User: Which surface does this 65-residue minibinder cover on its target, a MerR family transcriptional regulator from Actinomycetes?

Target: MSSDTTPRRDGSNSAAPPARSIGEVAEEAGVPVTAVRFYADHGVLAATRDGGNRRRFDDSASCRIRVAKLAQRVGLTVREIGDLFGTLPPDPDPEDWRAVAETLVSDAEQRVADLRRCLDQLESGGKLCEAVDRL

Starting binder: SKRAFQDKMSREFLAELRDWGIAPKDMSDKEISDIFTEFARKNYPGLSDDEIAEAIQFFLENFAQ

In silico complex, binder last:
Amino acid sequence: MSSDTTPRRDGSNSAAPPARSIGEVAEEAGVPVTAVRFYADHGVLAATRDGGNRRRFDDSASCRIRVAKLAQRVGLTVREIGDLFGTLPPDPDPEDWRAVAETLVSDAEQRVADLRRCLDQLESGGKLCEAVDRL
Amino acid sequence: SKRAFQDKMSREFLAELRDWGIAPKDMSDKEISDIFTEFARKNYPGLSDDEIAEAIQFFLENFAQ
């Protein structure tokens, strides 16, 4: 058995891996290539083109897709998600992601606050549609 | 029936879009056509191109409008 592998993983070699293909992003994110293409077309992913005119994605691509799924569940459109992600650097640091998370929380809290105002008006005898109109 | 089958296929496509985080209202007709075609070829490999085109038209008229 050839067994002289060097199992040591050394943190000083944490250089970013080579730019990912669309297929690699799809596999990492657990979505089909067509979903990755859709997100790239709408500004959710940072992509460049290599010398063969193929799209290349940075290390953040899979994470951006997973966060975009959460943002969609919060109620953001793909355009709003693209705007939110559009200023993120290719390899966002934790503070960059914290800012994204704070925005998503703020949006969710506003939606809950709107519903609570509607509930308060229903408890005073109004109709839901009238409460929605006052938002 | 053909319409019942197209309805079932459309609802399955919506479920996959939701799982991917994509909503039909965010998609152009061309994007729907392209993505639906890939979905149909993967999940319904026996469908002809004409049957897929009919299913896309059904989806556009009944689920994306």

Reply: It covers a largely helical stretch of the target, including P32, T34, A35, F38, Y39 and H42, plus nearby K69, T77 and V78. The binder uses its first two helices and the loop between them. All structures and binding effects here come from computation, not experiment.

User: Report the expected binding outcome of D26→F relative to the start.

Reply: Likely much impaired. Binder D26, in the loop, rests against target T77 and V78 and hydrogen-bonds to the latter's backbone. Phenylalanine's side chain cannot make that bond, which may be why the variant has no reliable placement. The start remains the working design.

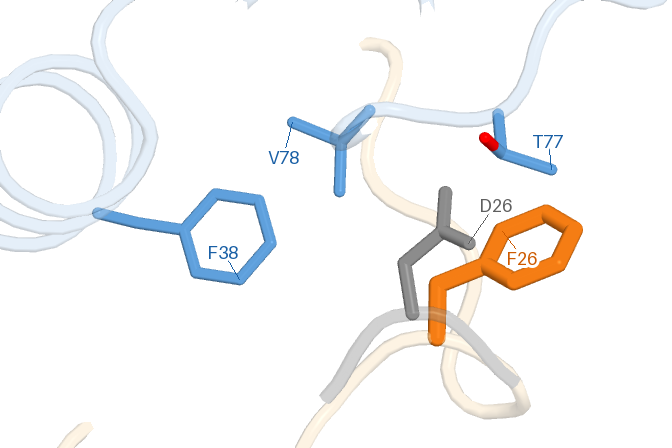
D26→F beside target F38, T77 and V78, with the old side chain gray, the new one orange and target residues blue. Dashes in these pictures mark polar contacts in a single prediction; the text follows the consensus of the predictions, so the two can differ.

User: Where does D29→E stand against the working design?

Reply: Level with it in predicted binding, so D29 stays. Neither acid makes a lasting target contact from this second-helix position, so the extra length probably matters little.

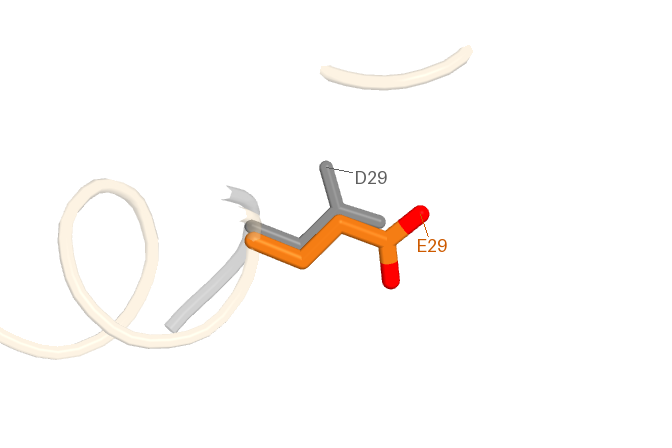
D29→E, with no target residue close enough to show.

User: Is W20→D an upgrade?

Reply: No, it's a large predicted downgrade. Binder W20, in the first helix, lies against target P32 and A35, with a backbone hydrogen bond to target Y39. Aspartate yields no convincing complex, plausibly because a small charged group cannot cover that nonpolar patch.

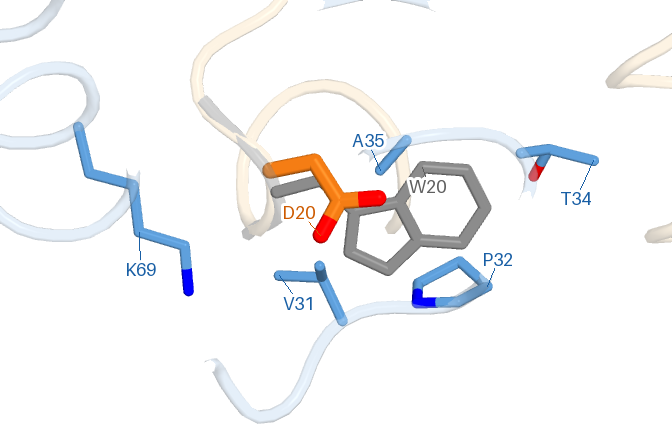
W20→D laid onto the earlier pose, near target V31, P32 and A35.

User: So if I introduce D26→A, does binding go down?

Reply: Yes, it's expected to drop. Alanine only grazes target F38, H42 and V78, giving up aspartate's packing and its hydrogen bond to the target backbone. The penalty is milder than with phenylalanine, perhaps because alanine adds no bulk.

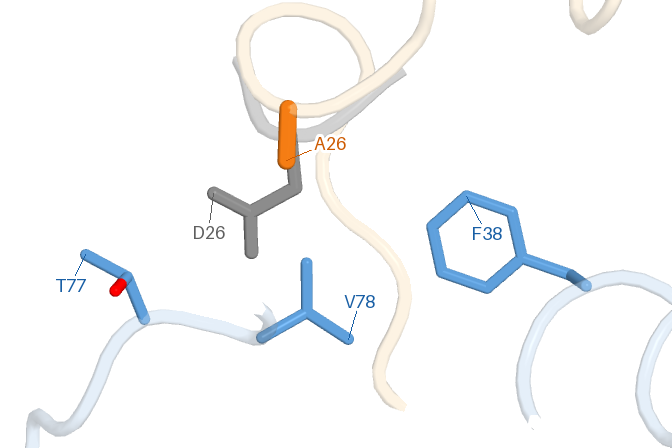
D26→A beside target F38, T77 and V78.

User: Give the expected outcome of E31→T.

Reply: Binding is likely much weaker. From the second helix, binder E31 leans on target F38 and hydrogen-bonds to target H42, despite the like charge of target D41 nearby. Threonine, probably too short to reach as far, leaves the binder's placement uncertain.

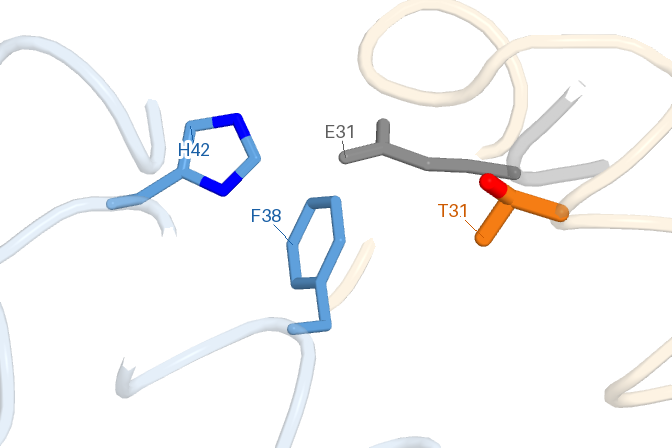
E31→T beside target F38 and H42.

User: Where does K25→T stand?

Reply: Ahead in predicted binding, and it becomes the working design. The loop lysine only brushes target T77, and threonine has no persistent contact, so the contacts don't explain the gain.

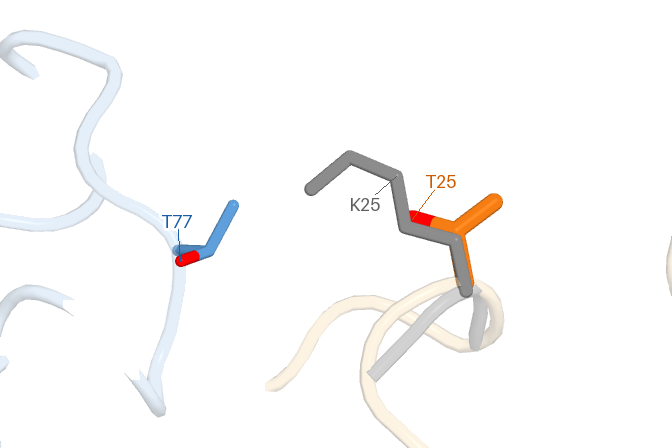
K25→T beside target T77.

User: Is I35→M an upgrade on that?

Reply: Yes, it's a predicted upgrade, and it carries forward. In the working design, this second-helix isoleucine just skims target T34, whereas methionine settles against target T34 and F38. Its longer, flexible nonpolar chain seems to reach the surface better.

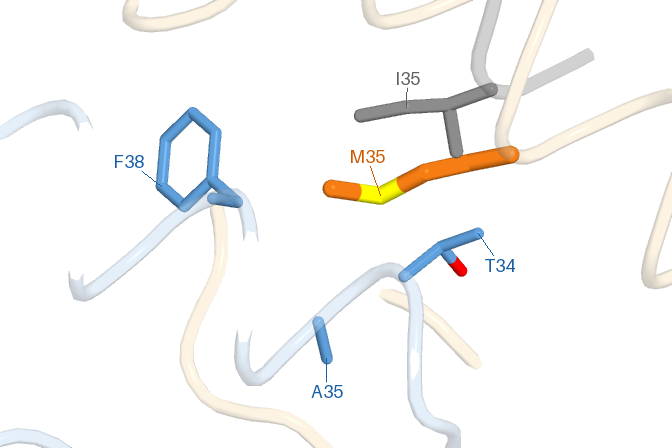
I35→M beside target T34, A35 and F38.

User: If the next step is G21→N, does binding fall?

Reply: Yes, predicted binding falls sharply. Binder G21, in the loop, makes a backbone hydrogen bond to target Y39. Asparagine gives no dependable bound arrangement, suggesting that this turn needs glycine's flexibility or lacks room for a side chain.

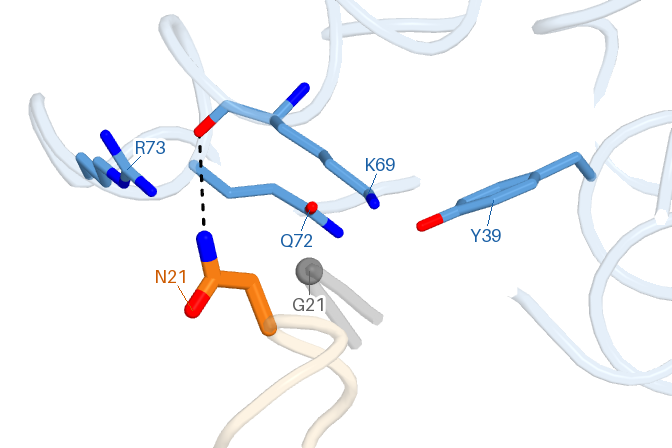
G21→N beside target Y39, K69, Q72 and R73.

User: Report the expected effect of M27→R.

Reply: Binding is likely severely impaired. Binder M27 sits in the loop against target F38, and with arginine no clear docking emerges. A long, charged side chain may be hard to accommodate there.

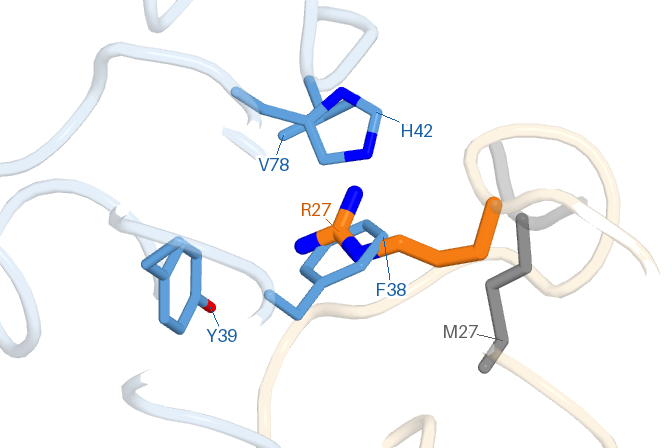
M27→R laid onto the earlier pose, near target F38, Y39, H42 and V78.

User: Where does W20→D stand when made in the current working design?

Reply: Far behind in the predictions, as before. Tryptophan here covers target V31 as well as P32 and A35, and aspartate again leaves the complex unresolved. The retained replacements apparently cannot compensate for losing the ring.

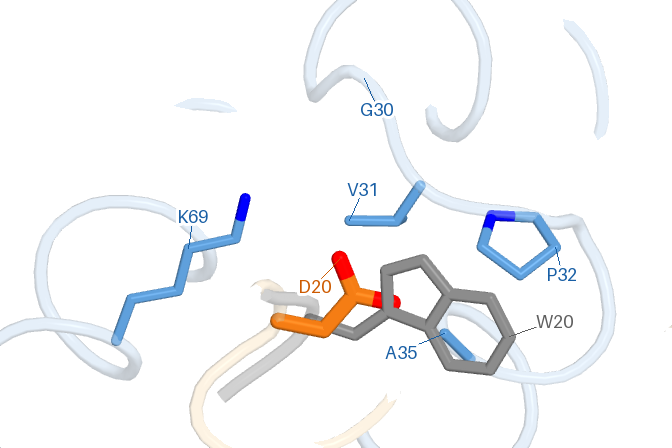
W20→D overlaid on the working design's pose, near target V31, P32 and A35.

User: Is M35→E an upgrade?

Reply: No, it's a steep computed downgrade. Methionine contacts target T34 and F38, while the glutamate variant cannot be placed with confidence. Burying a charge against those side chains is probably costly.

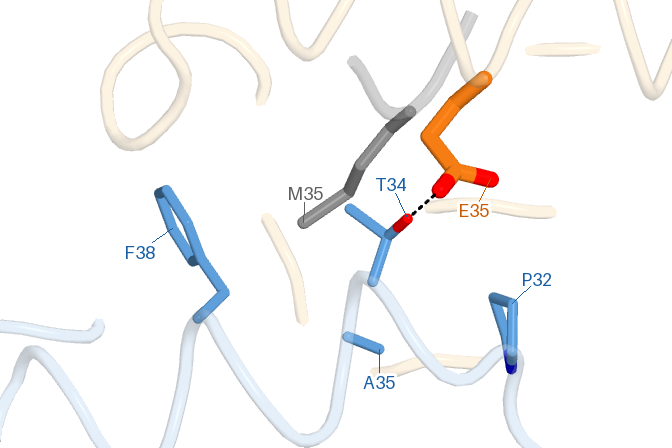
M35→E beside target P32, T34, A35 and F38.

User: So with G21→L, does binding go down?

Reply: Yes, it's predicted to plunge. Glycine's backbone bond to target Y39 gives way to an uncertain interface. Nonpolar leucine fares like polar asparagine, which points to space or backbone shape more than polarity.

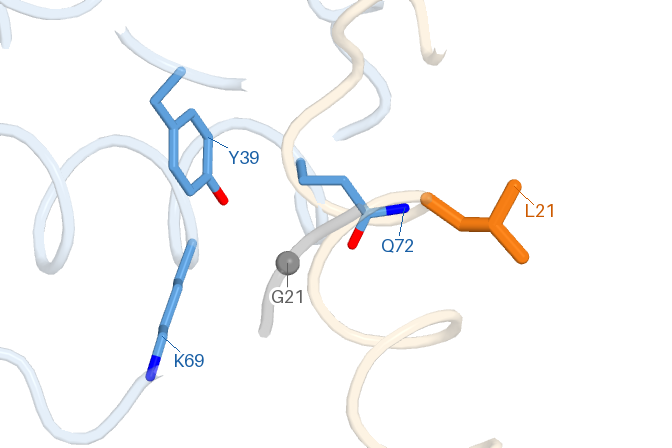
G21→L laid onto the earlier pose, near target Y39, K69 and Q72.

User: Give the expected outcome of M27→A.

Reply: Binding is likely improved, and the replacement joins the working design. Alanine still touches target F38. Elsewhere, binder E38 gains packing against target P32 and a hydrogen bond to the backbone of target V33, while binder M35 loses contact with target F38. The smaller residue may let the binder settle differently.

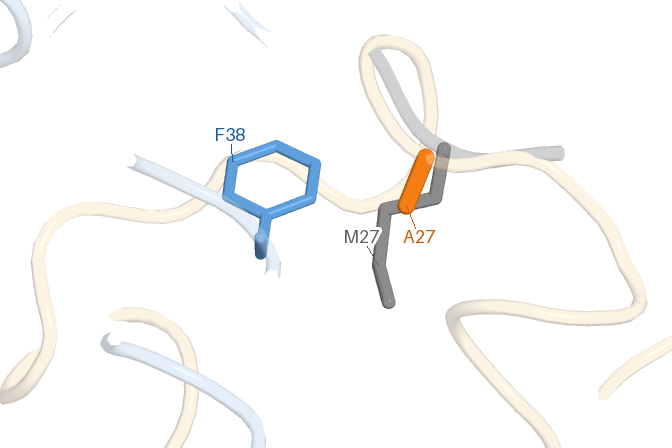
M27→A beside target F38.

User: Where does W20→N stand against that design?

Reply: Far behind in modelled binding. Tryptophan spans target V31, P32 and A35, whereas asparagine produces no trustworthy fit. Since asparagine is neutral, losing the large ring probably explains aspartate's result better than charge alone.

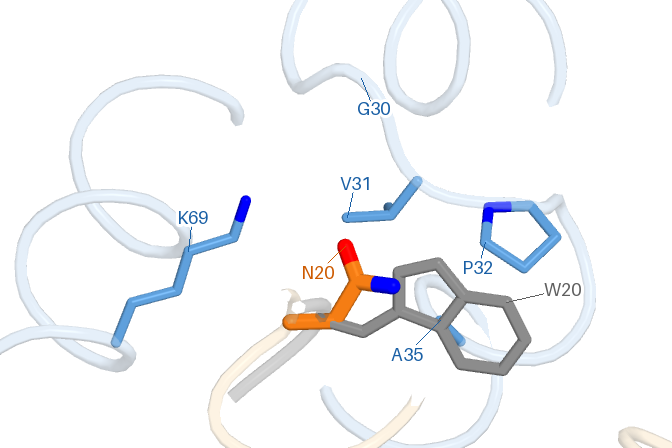
W20→N laid onto the earlier pose, near target V31, P32 and A35.

User: Is R18→Y an upgrade?

Reply: No, it's a predicted sideways move, so R18 stays. This first-helix arginine has only glancing contact with target R73, while tyrosine lies against target Q72. An added contact need not bring a net benefit.

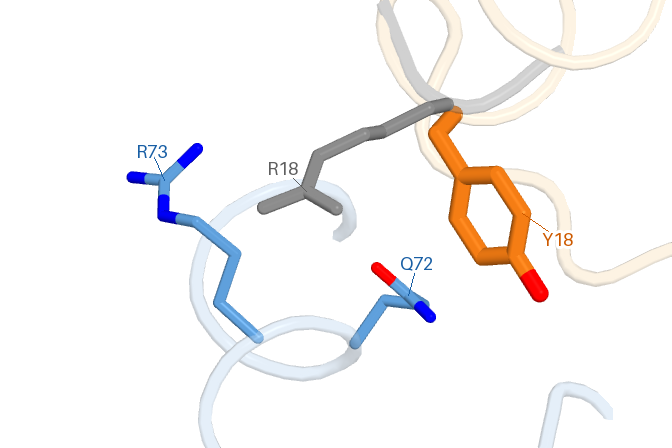
R18→Y beside target Q72 and R73.

User: If I introduce G21→E, does binding drop?

Reply: Yes, it's expected to drop heavily. Glycine supports the backbone bond to target Y39, but glutamate leaves no well-defined complex, even with positive target K69 and R73 nearby. Again, the constraint looks geometric.

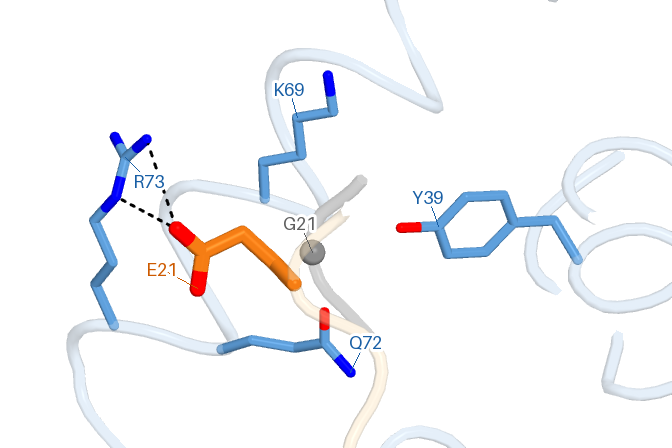
G21→E beside target Y39, K69, Q72 and R73.

User: Report the expected outcome of M35→Q.

Reply: Binding is likely much impaired. Methionine now rests on target T34, and glutamine gives no credible docking. Glutamine is neutral and similar in length, so its result and glutamate's suggest a need for nonpolar character.

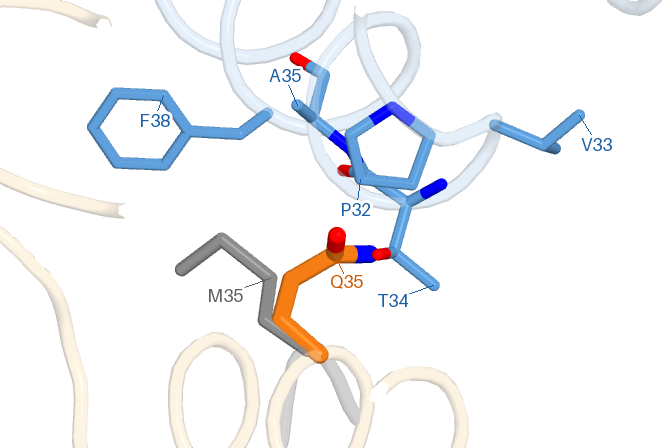
M35→Q laid onto the earlier pose, near target T34, A35 and F38.

User: Where does D26→M stand?

Reply: Far behind in predicted binding. Methionine lies against target Q72 and V78, and binder E31 gains packing with target H42. However, aspartate's contact with target T77 and its bond to the backbone of target V78 disappear. Nonpolar contact seems a poor substitute for that bond.

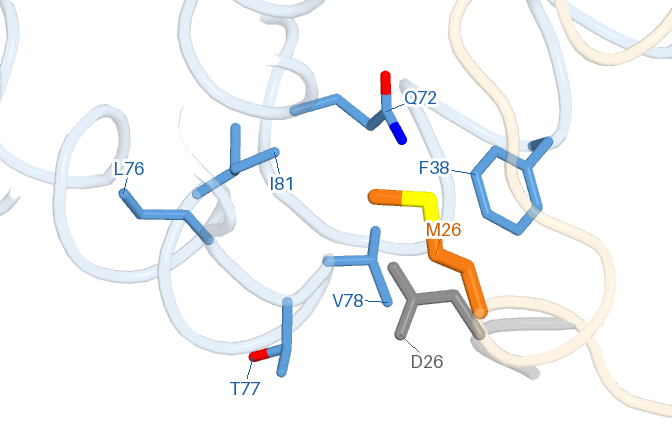
D26→M beside target F38, Q72, T77 and V78.

User: Is E38→K an upgrade?

Reply: No, it's a major predicted downgrade. Binder E38, in the second helix, nestles against target P32 and T34, hydrogen-bonding to the backbone of target V33 and T34 and to that threonine's side chain. Lysine keeps only the packing with target T34, presumably because it cannot accept those bonds. Binder I22 also loses contact with target Y39, and binder M35 with target T34.

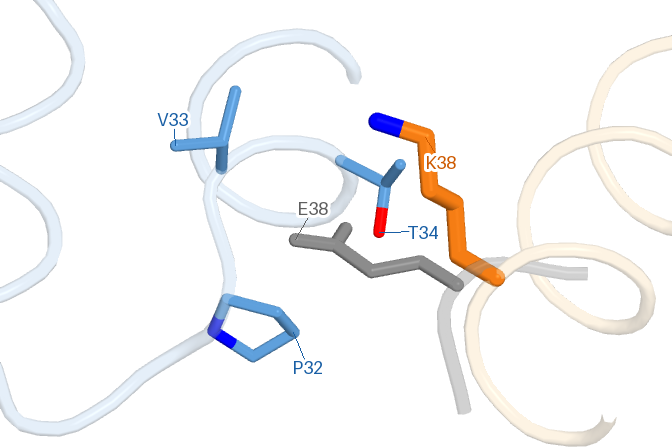
E38→K beside target P32, V33 and T34.

User: Which design is best overall?

Reply: The one carrying K25→T/M27→A/I35→M, which has a confidently modelled interface and is predicted to bind far better than the start.

Its sequence: SKRAFQDKMSREFLAELRDWGIAPTDASDKEISDMFTEFARKNYPGLSDDEIAEAIQFFLENFAQ

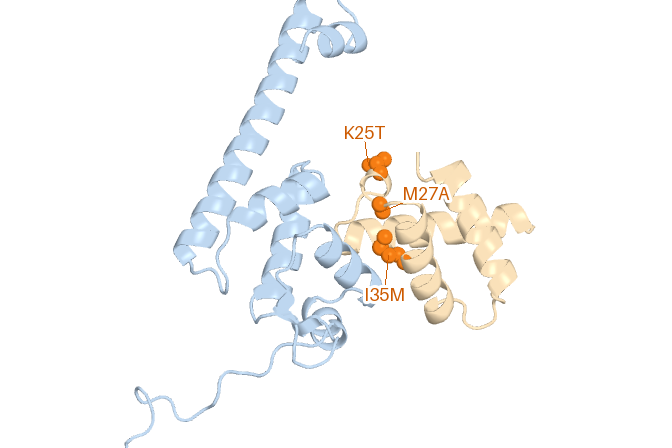
The whole final complex, with the target pale blue, the binder pale orange and the side chains of K25→T/M27→A/I35→M as orange spheres.

User: What does this target want from a binder?

Reply: The predictions favor nonpolar packing flanked by acidic hydrogen-bond acceptors. For packing, they favor a large aromatic, binder W20, over target V31, P32 and A35, a flexible nonpolar M35 against target T34, and a small A27 against target F38. Binder I22 adds packing and binder D19 a backbone bond to target K69, though neither is varied here.

Among the acids, binder D26 and E38 engage the target's backbone, and binder E31 reaches target H42. The binder's loop does best with glycine at 21 and, for unclear reasons, threonine over lysine at 25.

In the binder, the predictions argue against small polar residues at 20, adding a side chain at 21, nonpolar replacements at 26, arginine at 27, shortening 31 to threonine, polar or charged residues at 35, and reversing the charge at 38.